# Mutating a nanobody against a DUF1971 domain protein

The target is a DUF1971 domain-containing protein from an unclassified Symbiopectobacterium, or possibly one domain of it: MMISIPENYIHKYASTFWSHDSLPELVLGIHASKPGVYGSLSVMQGAVSYQVFSAADAPMPDSETRIEAGAFWVMTPDQWQRIAPLTEDSYFMIDFFADPEVKLQGFGLNKVLNVVERGIE

The starting binder is a nanobody (VHH): QVQLVESGGGLVQAGGSLRLSCAASGFTFKRSNMYWYRQAPGKEREWVAAIALYKGNTRYADSVKGRFTISRDNAKNTVYLQMNSLKPEDTAVYYCNVNSVRAARSGAGYWGQGTQVTVSA

The two are predicted to dock like this:
């Protein structure tokens, strides 16, 4: 199975580099990108788990993929997803891409990600 | 197809300097994060440095911070690693790596064949 970001899409936003201890709450929870926004998850150290869910409130993931240092994973816009560091030395980042005509508003990660609106914490 | 070719390795005395080069082809170089890794005999491959496509920001492993500098020349499709104040602990095969967002594959990065760096006491 091959997943790629459309060739005409351009870079819209880059996260900072995240460690096990610096990962934002938004990414730790189940989230989705804004419509049409792809991500490219790059892992420099350690390993992370990329998890896909059927719904924002699903109790278990449909799939889980281990991404190791030196590897990357394409995050599609149509999925509920979560990133979980698997090792203490995890170090990774995400670049976000979309159609040149897409206009993204907001600050930081809110520019590219939607917050899951649930009263359950 | 993605090709990465490292060069510039060799034998050098402790305290010396070397500059590694990685010539890249088969992908959109200027739209890709570029990385250096190294592997000492009997050890796992470890991340050394990263240079992001976005603003060209750089990051370094703690063990090389202050001594190594990663840079890129987008006109020549080449990434460099300037290694100063070399220590015997820096002895390793050095690999160039790309996590290209235009690659048709997820999960695995692309690697060069490596160049040997040997630092004598």
């Amino acid at each position: 199975m091959m997943i790629s970001i459309p060739e005409n899409y351009i870079h819209k936003y880059a996260s900072t580099f995240w460690s096990h201890d610096s990962l934002p709450e938004l990414v730790l929870g189940i989230h989705a990108s804004k419509p049409g926004v792809y991500g490219s998850l790059s892992v420099m150290q350690g390993a992370v788990s990329y998890q896909v869910f059927s719904a924002a409130d699903a109790p278990m993931p449909d799939s889980e993929t281990r991404i190791e240092a030196g590897a990357f994973w394409v995050m599609t816009p149509d999925q509920w997803q979560r990133i979980a560091p698997l090792t203490e030395d995890s170090y990774f980042m995400i670049d976000f891409f979309a159609d040149p005509e897409v206009k993204l508003q907001g600050f930081g990660l809110n520019k590219v990600l939607n917050v899951v609106e649930r009263g359950i914490e | 197809q993605v090709q990465l070719v490292e060069s510039g390795g060799g034998l050098v005395q402790a305290g010396g300097s070397l500059r590694l080069s990685c010539a890249a082809s088969g992908f959109t170089f200027k739209r890709s994060n570029m990385y250096w890794y190294r592997q000492a005999p009997g050890k796992e491959r470890e991340w050394v440095a990263a240079i992001a496509l976005y603003k060209g920001n750089t990051r370094y492993a703690d063990s090389v911070k202050g001594r190594f500098t990663i840079s890129r020349d987008n006109a020549k499709n080449t990434v460099y690693l300037q290694m100063n104040s070399l220590k015997p602990e820096d002895t390793a095969v050095y690999y160039c790596n790309v996590n290209s967002v235009r690659a048709a594959r997820s999960g695995a990065g692309y690697w060069g064949q490596g160049t040997q760096v040997t630092v004598s006491a």

The site spans several target strands and neighboring loops. The binder's framework residues Y37, W47 and W111 cover the area around target M44 and G70, CDR1 reaches target D95, and CDR2 meets target H11 and F17. CDR3 runs alongside target G70 to V74 and reaches the N-terminal loop.

Numbering is sequential along each chain, not by an antibody scheme. Each variant is made from, and compared with, the best design so far, called the template. All structures and changes in binding are computed predictions, and none has been checked by experiment.

Variant 1. N to W at position 99, in CDR3, is predicted to bind far worse. The binder's N99 rests against target F72, whereas with tryptophan the model finds no reliable way to dock the nanobody. The double ring may be too large for the space. The starting design remains the template.

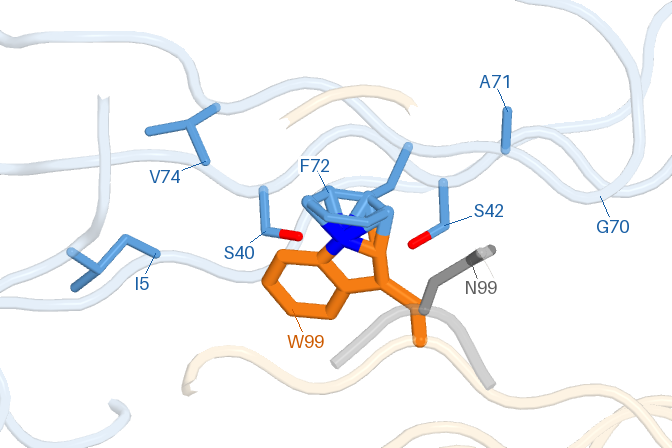
N to W at position 99 near target S42, G70, A71 and F72, with the old side chain in gray, the new one in orange and target residues in blue. Dashes in these pictures mark polar contacts in a single prediction; the text counts only contacts that most of the models share.

Variant 2. S to R at position 106, in CDR3, leaves predicted binding about the same. Both residues lie against target W73 and hydrogen-bond to the backbone of target V74. The longer arginine also reaches target I3, to no evident benefit, and the mutation is not kept.

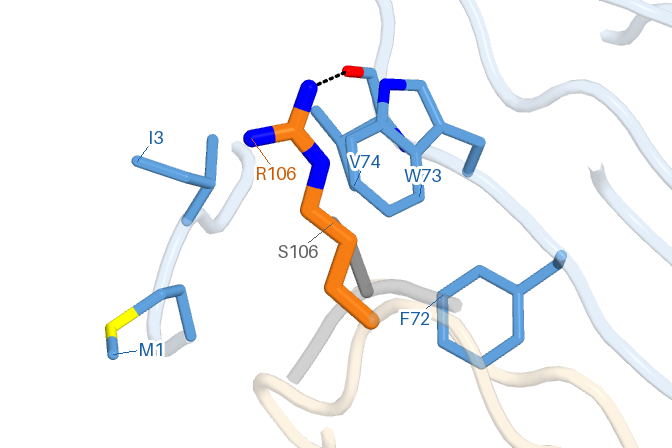
S to R at position 106, with target I3, W73 and V74.

Variant 3. With N to D at position 33, in CDR1, the nanobody is far less likely to bind, by the model. The binder's N33 hydrogen-bonds to target D95, while the variant yields no dependable complex. Aspartate probably fails because it replaces a hydrogen-bond donor with a negative charge facing another negative charge. Asparagine stays.

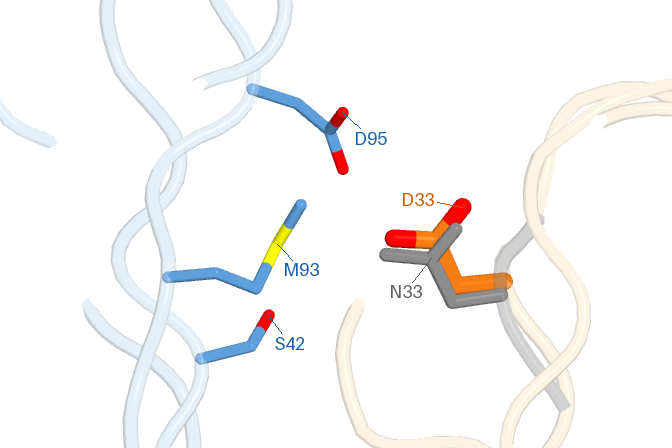
N to D at position 33, with target S42, M93 and D95.

Variant 4. V to P at position 101, in CDR3, is predicted to bind better. Valine touches target F97, whereas proline nestles against target I5, S40 and F72. Its compact ring seems to suit this largely nonpolar spot, and its restricted backbone may help hold the loop in shape. This variant becomes the template.

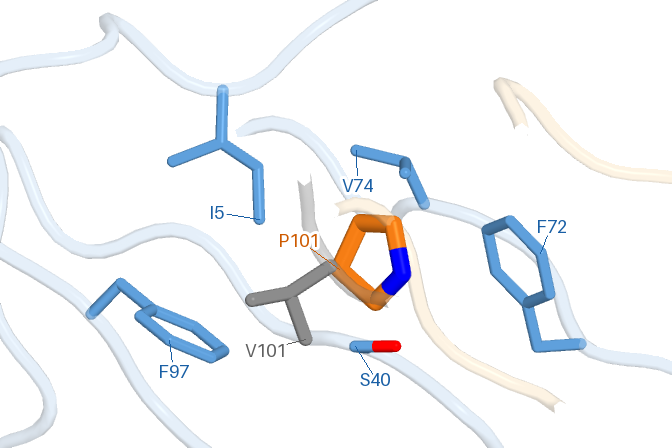
V to P at position 101, with target I5, S40, F72 and F97.

Variant 5. R to Y at position 31, in CDR1, makes little difference to predicted binding. In the template, R31 forms a salt bridge with target E7 and hydrogen-bonds to the backbone of target E7 and Y9. Tyrosine makes no lasting contact, and CDR3 both gains and loses interactions. The arginine's bonds appear dispensable, perhaps because water competes for them, but the template is unchanged.

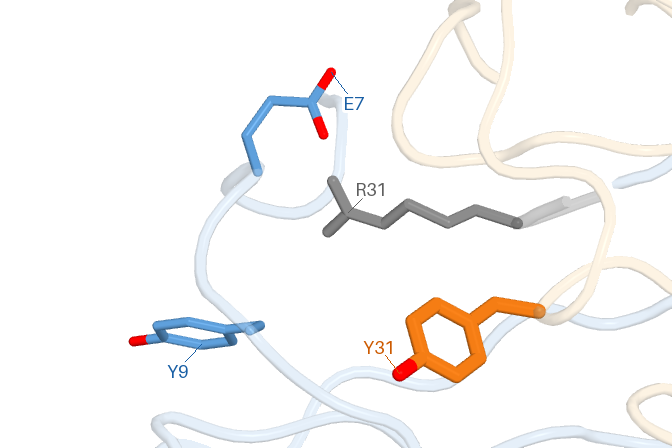
R to Y at position 31, with target E7 and Y9.

Variant 6. After N to Q at position 99, the nanobody is about as likely to bind, by the model. In the template, N99 hydrogen-bonds to target S42 and the backbone of target A71, and touches target G70, A71 and F72. Glutamine stays against G70 and A71 but loses F72 and bonds to the backbone of target V43 instead. The exchange looks roughly even and is not carried forward.

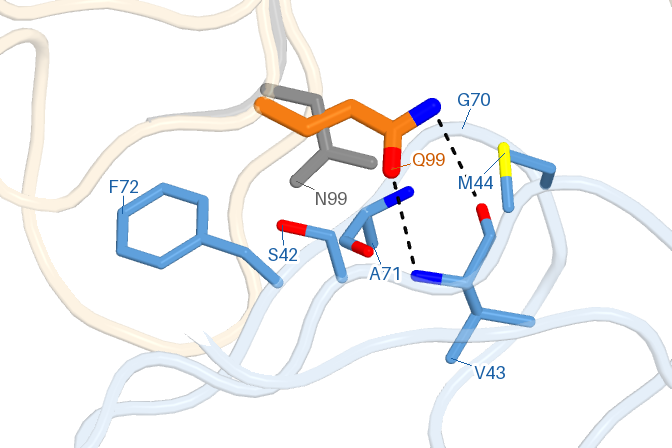
N to Q at position 99, with target S42, V43, G70, A71 and F72.

Variant 7. P to Q at position 101 is predicted to bind worse. Glutamine keeps contact with target I5 and S40 and adds a hydrogen bond to S40, but it loses target F72. The new bond apparently cannot repay the loss of proline's fit and rigidity, so proline is retained.

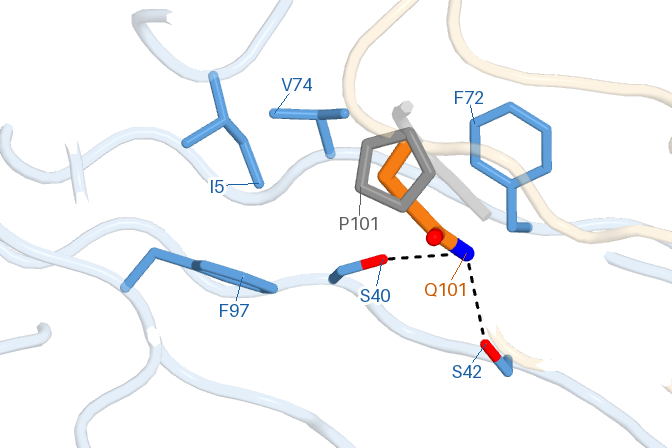
P to Q at position 101, with target I5, S40 and F72.

Variant 8. P to L at position 101 also makes binding less likely, by the model. Leucine forms no persistent contact where proline meets target I5, S40 and F72. Since proline outperforms valine, glutamine and leucine, its shape or backbone constraint probably matters more than hydrophobicity alone. The template stands.

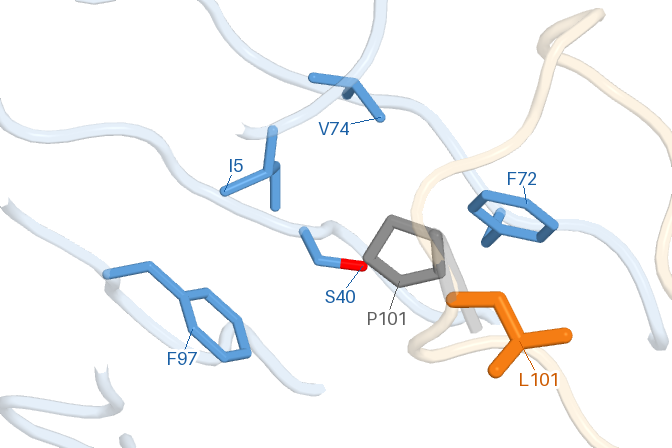
P to L at position 101, with target I5, S40 and F72.

Variant 9. R to G at position 102, in CDR3, leaves the binding prediction essentially level. The binder's R102 lies against target I5 and hydrogen-bonds to the backbone of target I5, P6 and Y9, while glycine only grazes target S4 and I5. Those bonds may contribute little overall, or added flexibility may offset their loss. Glycine is not adopted.

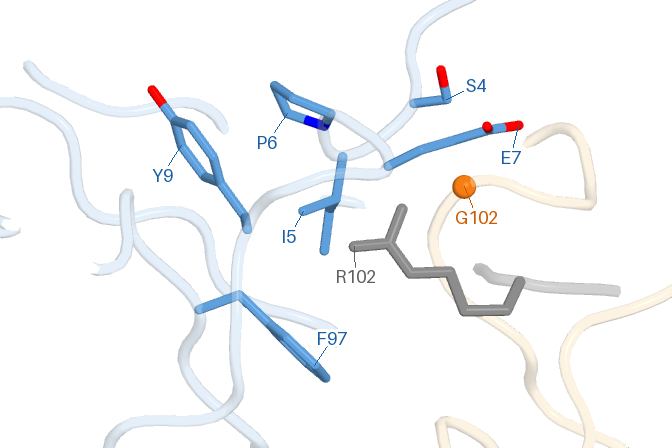
R to G at position 102, with target S4, I5, P6 and Y9.

Variant 10. R to H at position 102 is predicted to bind about as well as the template. Histidine keeps the contact with target I5 and the bond to the backbone of target P6, gives up the other hydrogen bonds, and touches target F97. This again suggests that a long, positive side chain is optional here. The mutation is set aside.

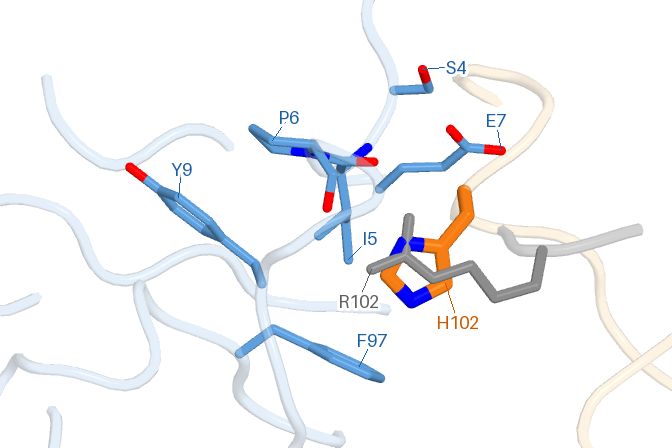
R to H at position 102, with target I5, P6, Y9 and F97.

Variant 11. Y to M at position 35, in CDR1, has no clear effect on predicted binding. Both side chains sit against target M44, so a flexible nonpolar chain seems able to stand in for the aromatic ring. Tyrosine remains in the template.

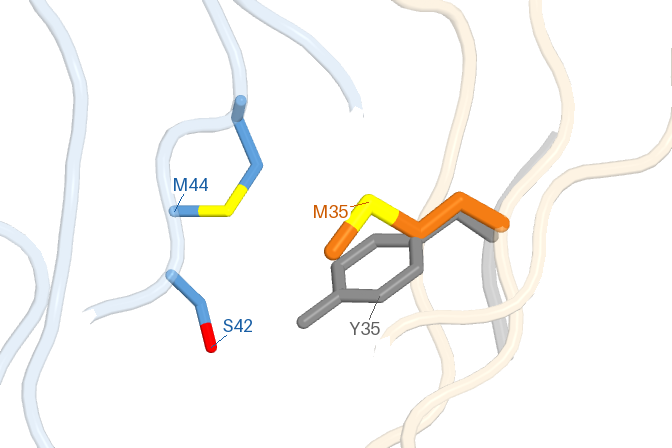
Y to M at position 35, with target S42 and M44.

Variant 12. With R to G at position 59, in CDR2, the nanobody is more likely to bind, by the model. Arginine leans on target F17, which glycine hardly reaches. Elsewhere, the binder's P101, R102 and R105 gain hydrogen bonds to target I5, S4 and V74, respectively, while its Y37, N97 and N99 lose contacts. Removing a bulky, charged side chain may let the nanobody settle differently. This variant is the new template.

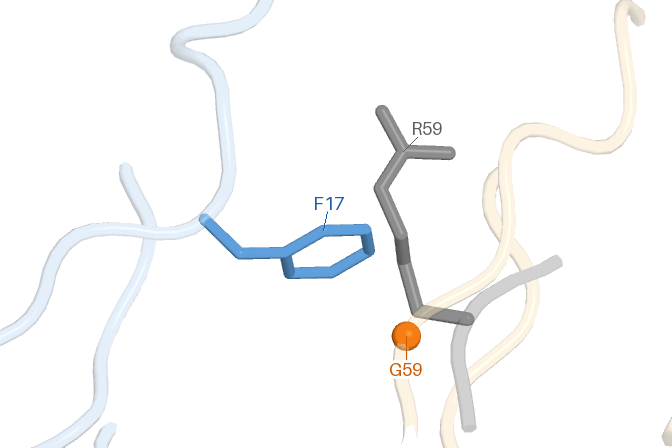
R to G at position 59, with target F17.

Variant 13. N to H at position 99 is predicted to bind better. Like asparagine in the current template, histidine hydrogen-bonds to target S42 and touches target F72. It also fits against target S42 and A71 and bonds to the backbone of target G70, while the binder's Y37 regains a bond to the backbone of target M44. A small polar ring plausibly fills this space better than either amide, without tryptophan's bulk. The mutation joins the template.

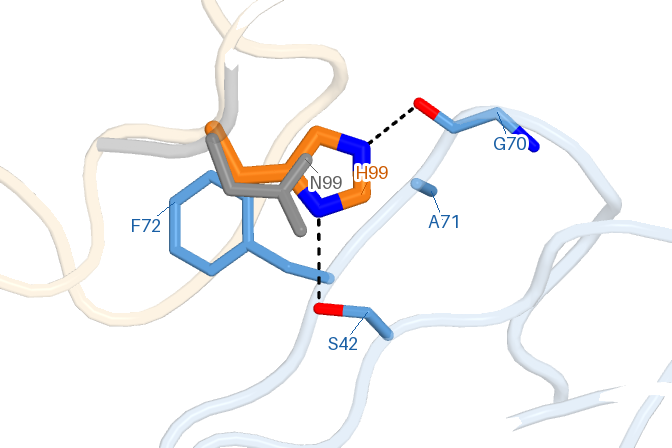
N to H at position 99, with target S42, G70, A71 and F72.

Variant 14. R to Y at position 102 lowers the modelled likelihood of binding. Both residues touch target I5 and F97. Arginine now hydrogen-bonds to the backbone of target P6, E7 and Y9, whereas tyrosine keeps only the Y9 bond and presses against P6 and E7. Because glycine was tolerated in an earlier template, an awkward fit of the large ring is a likelier cause than the lost bonds. Arginine is kept.

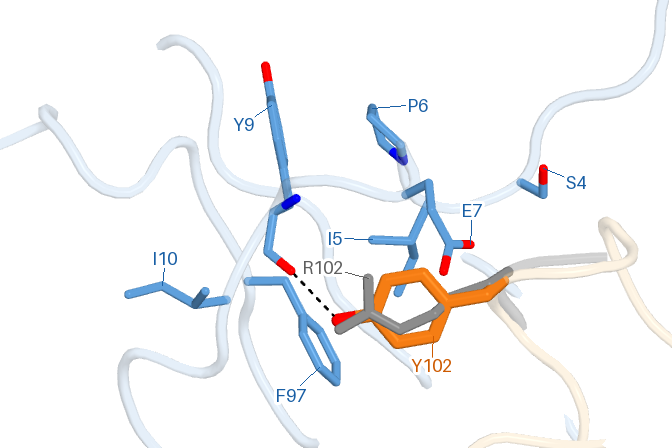
R to Y at position 102, with target I5, P6, E7, Y9 and F97.

Variant 15. G to R at position 59, which restores the original residue, is predicted to bind far worse. Arginine reaches well beyond glycine, touching target F17 and Y91 and hydrogen-bonding to Y91, while the binder's Y35 loses target M93. The contacts do not explain so large a drop, but both directions of this swap favor glycine, which stays.

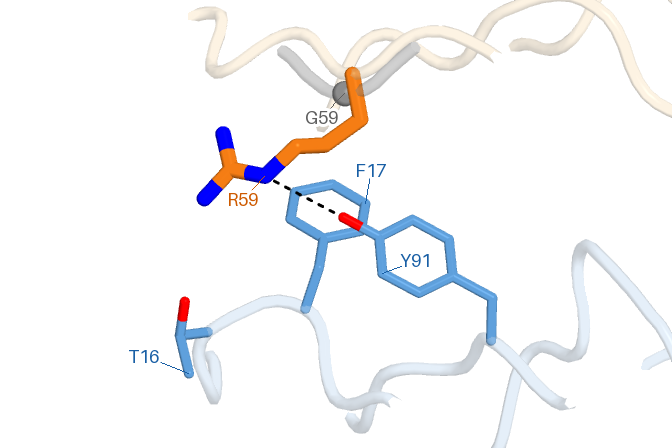
G to R at position 59, with target F17 and Y91.

Variant 16. G to N at position 107, in CDR3, leaves the nanobody less likely to bind, by the model. The main-chain hydrogen bond with target F72 survives, and asparagine adds contacts with target M2 and W73. However, the binder's R102 loses its contact with target I5 and its bonds to target P6 and E7. A side chain here may push the loop out of its preferred shape, and the mutation is dropped.

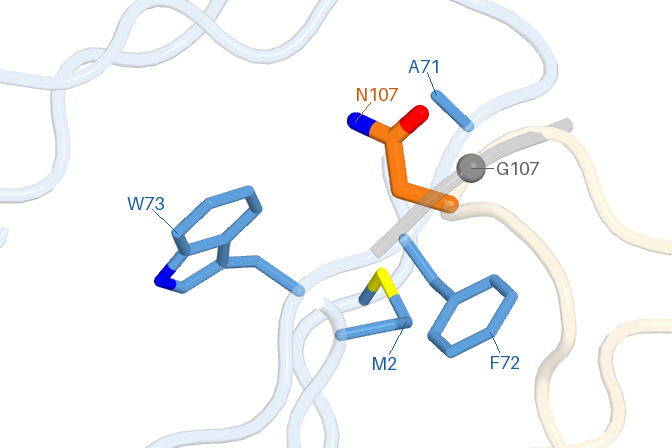
G to N at position 107, with target M2, F72 and W73.

Variant 17. A to I at position 103, in CDR3, is predicted to bind neither better nor worse. Both residues merely brush target S4, so the extra nonpolar bulk seems to have little to engage. Alanine is retained.

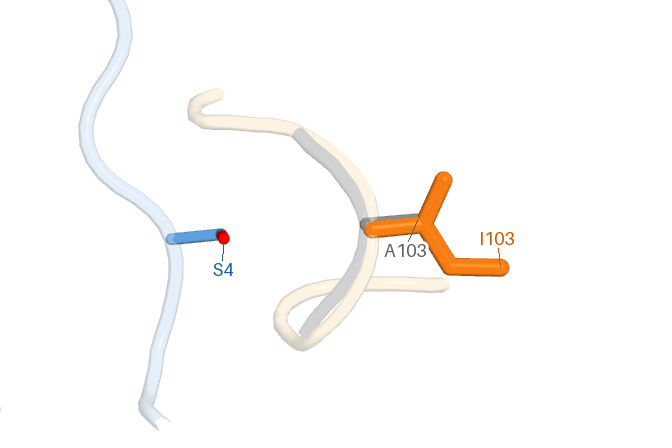
A to I at position 103, with target S4.

The best design is variant 13, which combines V to P at position 101, R to G at position 59 and N to H at position 99. It is predicted to bind far better than the starting nanobody, and its interface is modelled with confidence.

Its sequence is: QVQLVESGGGLVQAGGSLRLSCAASGFTFKRSNMYWYRQAPGKEREWVAAIALYKGNTGYADSVKGRFTISRDNAKNTVYLQMNSLKPEDTAVYYCNVHSPRAARSGAGYWGQGTQVTVSA

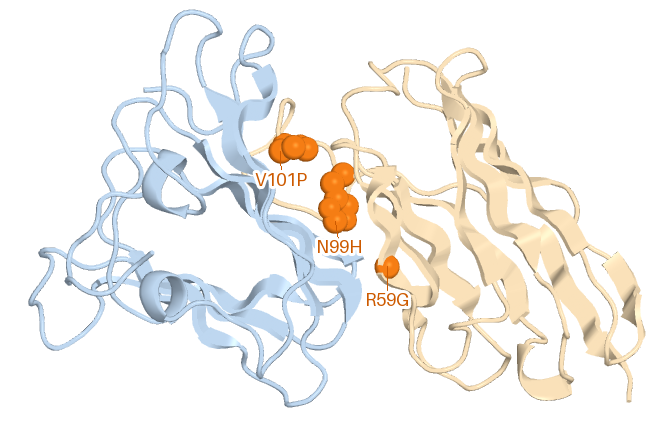
The whole final complex, with the target in pale blue, the binder in pale orange and the side chains that differ from the start as orange spheres.

Against this target, the predictions favor a CDR3 that fits closely around target F72. They prefer histidine at binder position 99, where a small ring can hydrogen-bond to target S42 and G70, and proline at 101, against target I5, S40 and F72. Glycine is preferred at 107, which pairs with the target backbone, and at 59, opposite target F17. At position 33 they favor asparagine, a neutral hydrogen-bond donor facing target D95. The binder's aromatic Y37, W47 and W111 cover the area around target M44 and G70, although no variant tests them.

The model tolerates the substitutions tried at binder positions 31, 35, 103 and 106, as well as glycine or histidine at 102. It disfavors a negative charge at 33, tryptophan at 99 and arginine at 59 most strongly, followed by glutamine or leucine at 101, tyrosine at 102 and asparagine at 107. At this site, added contacts alone are a poor guide to predicted binding, and the size and shape of each side chain appear to matter more.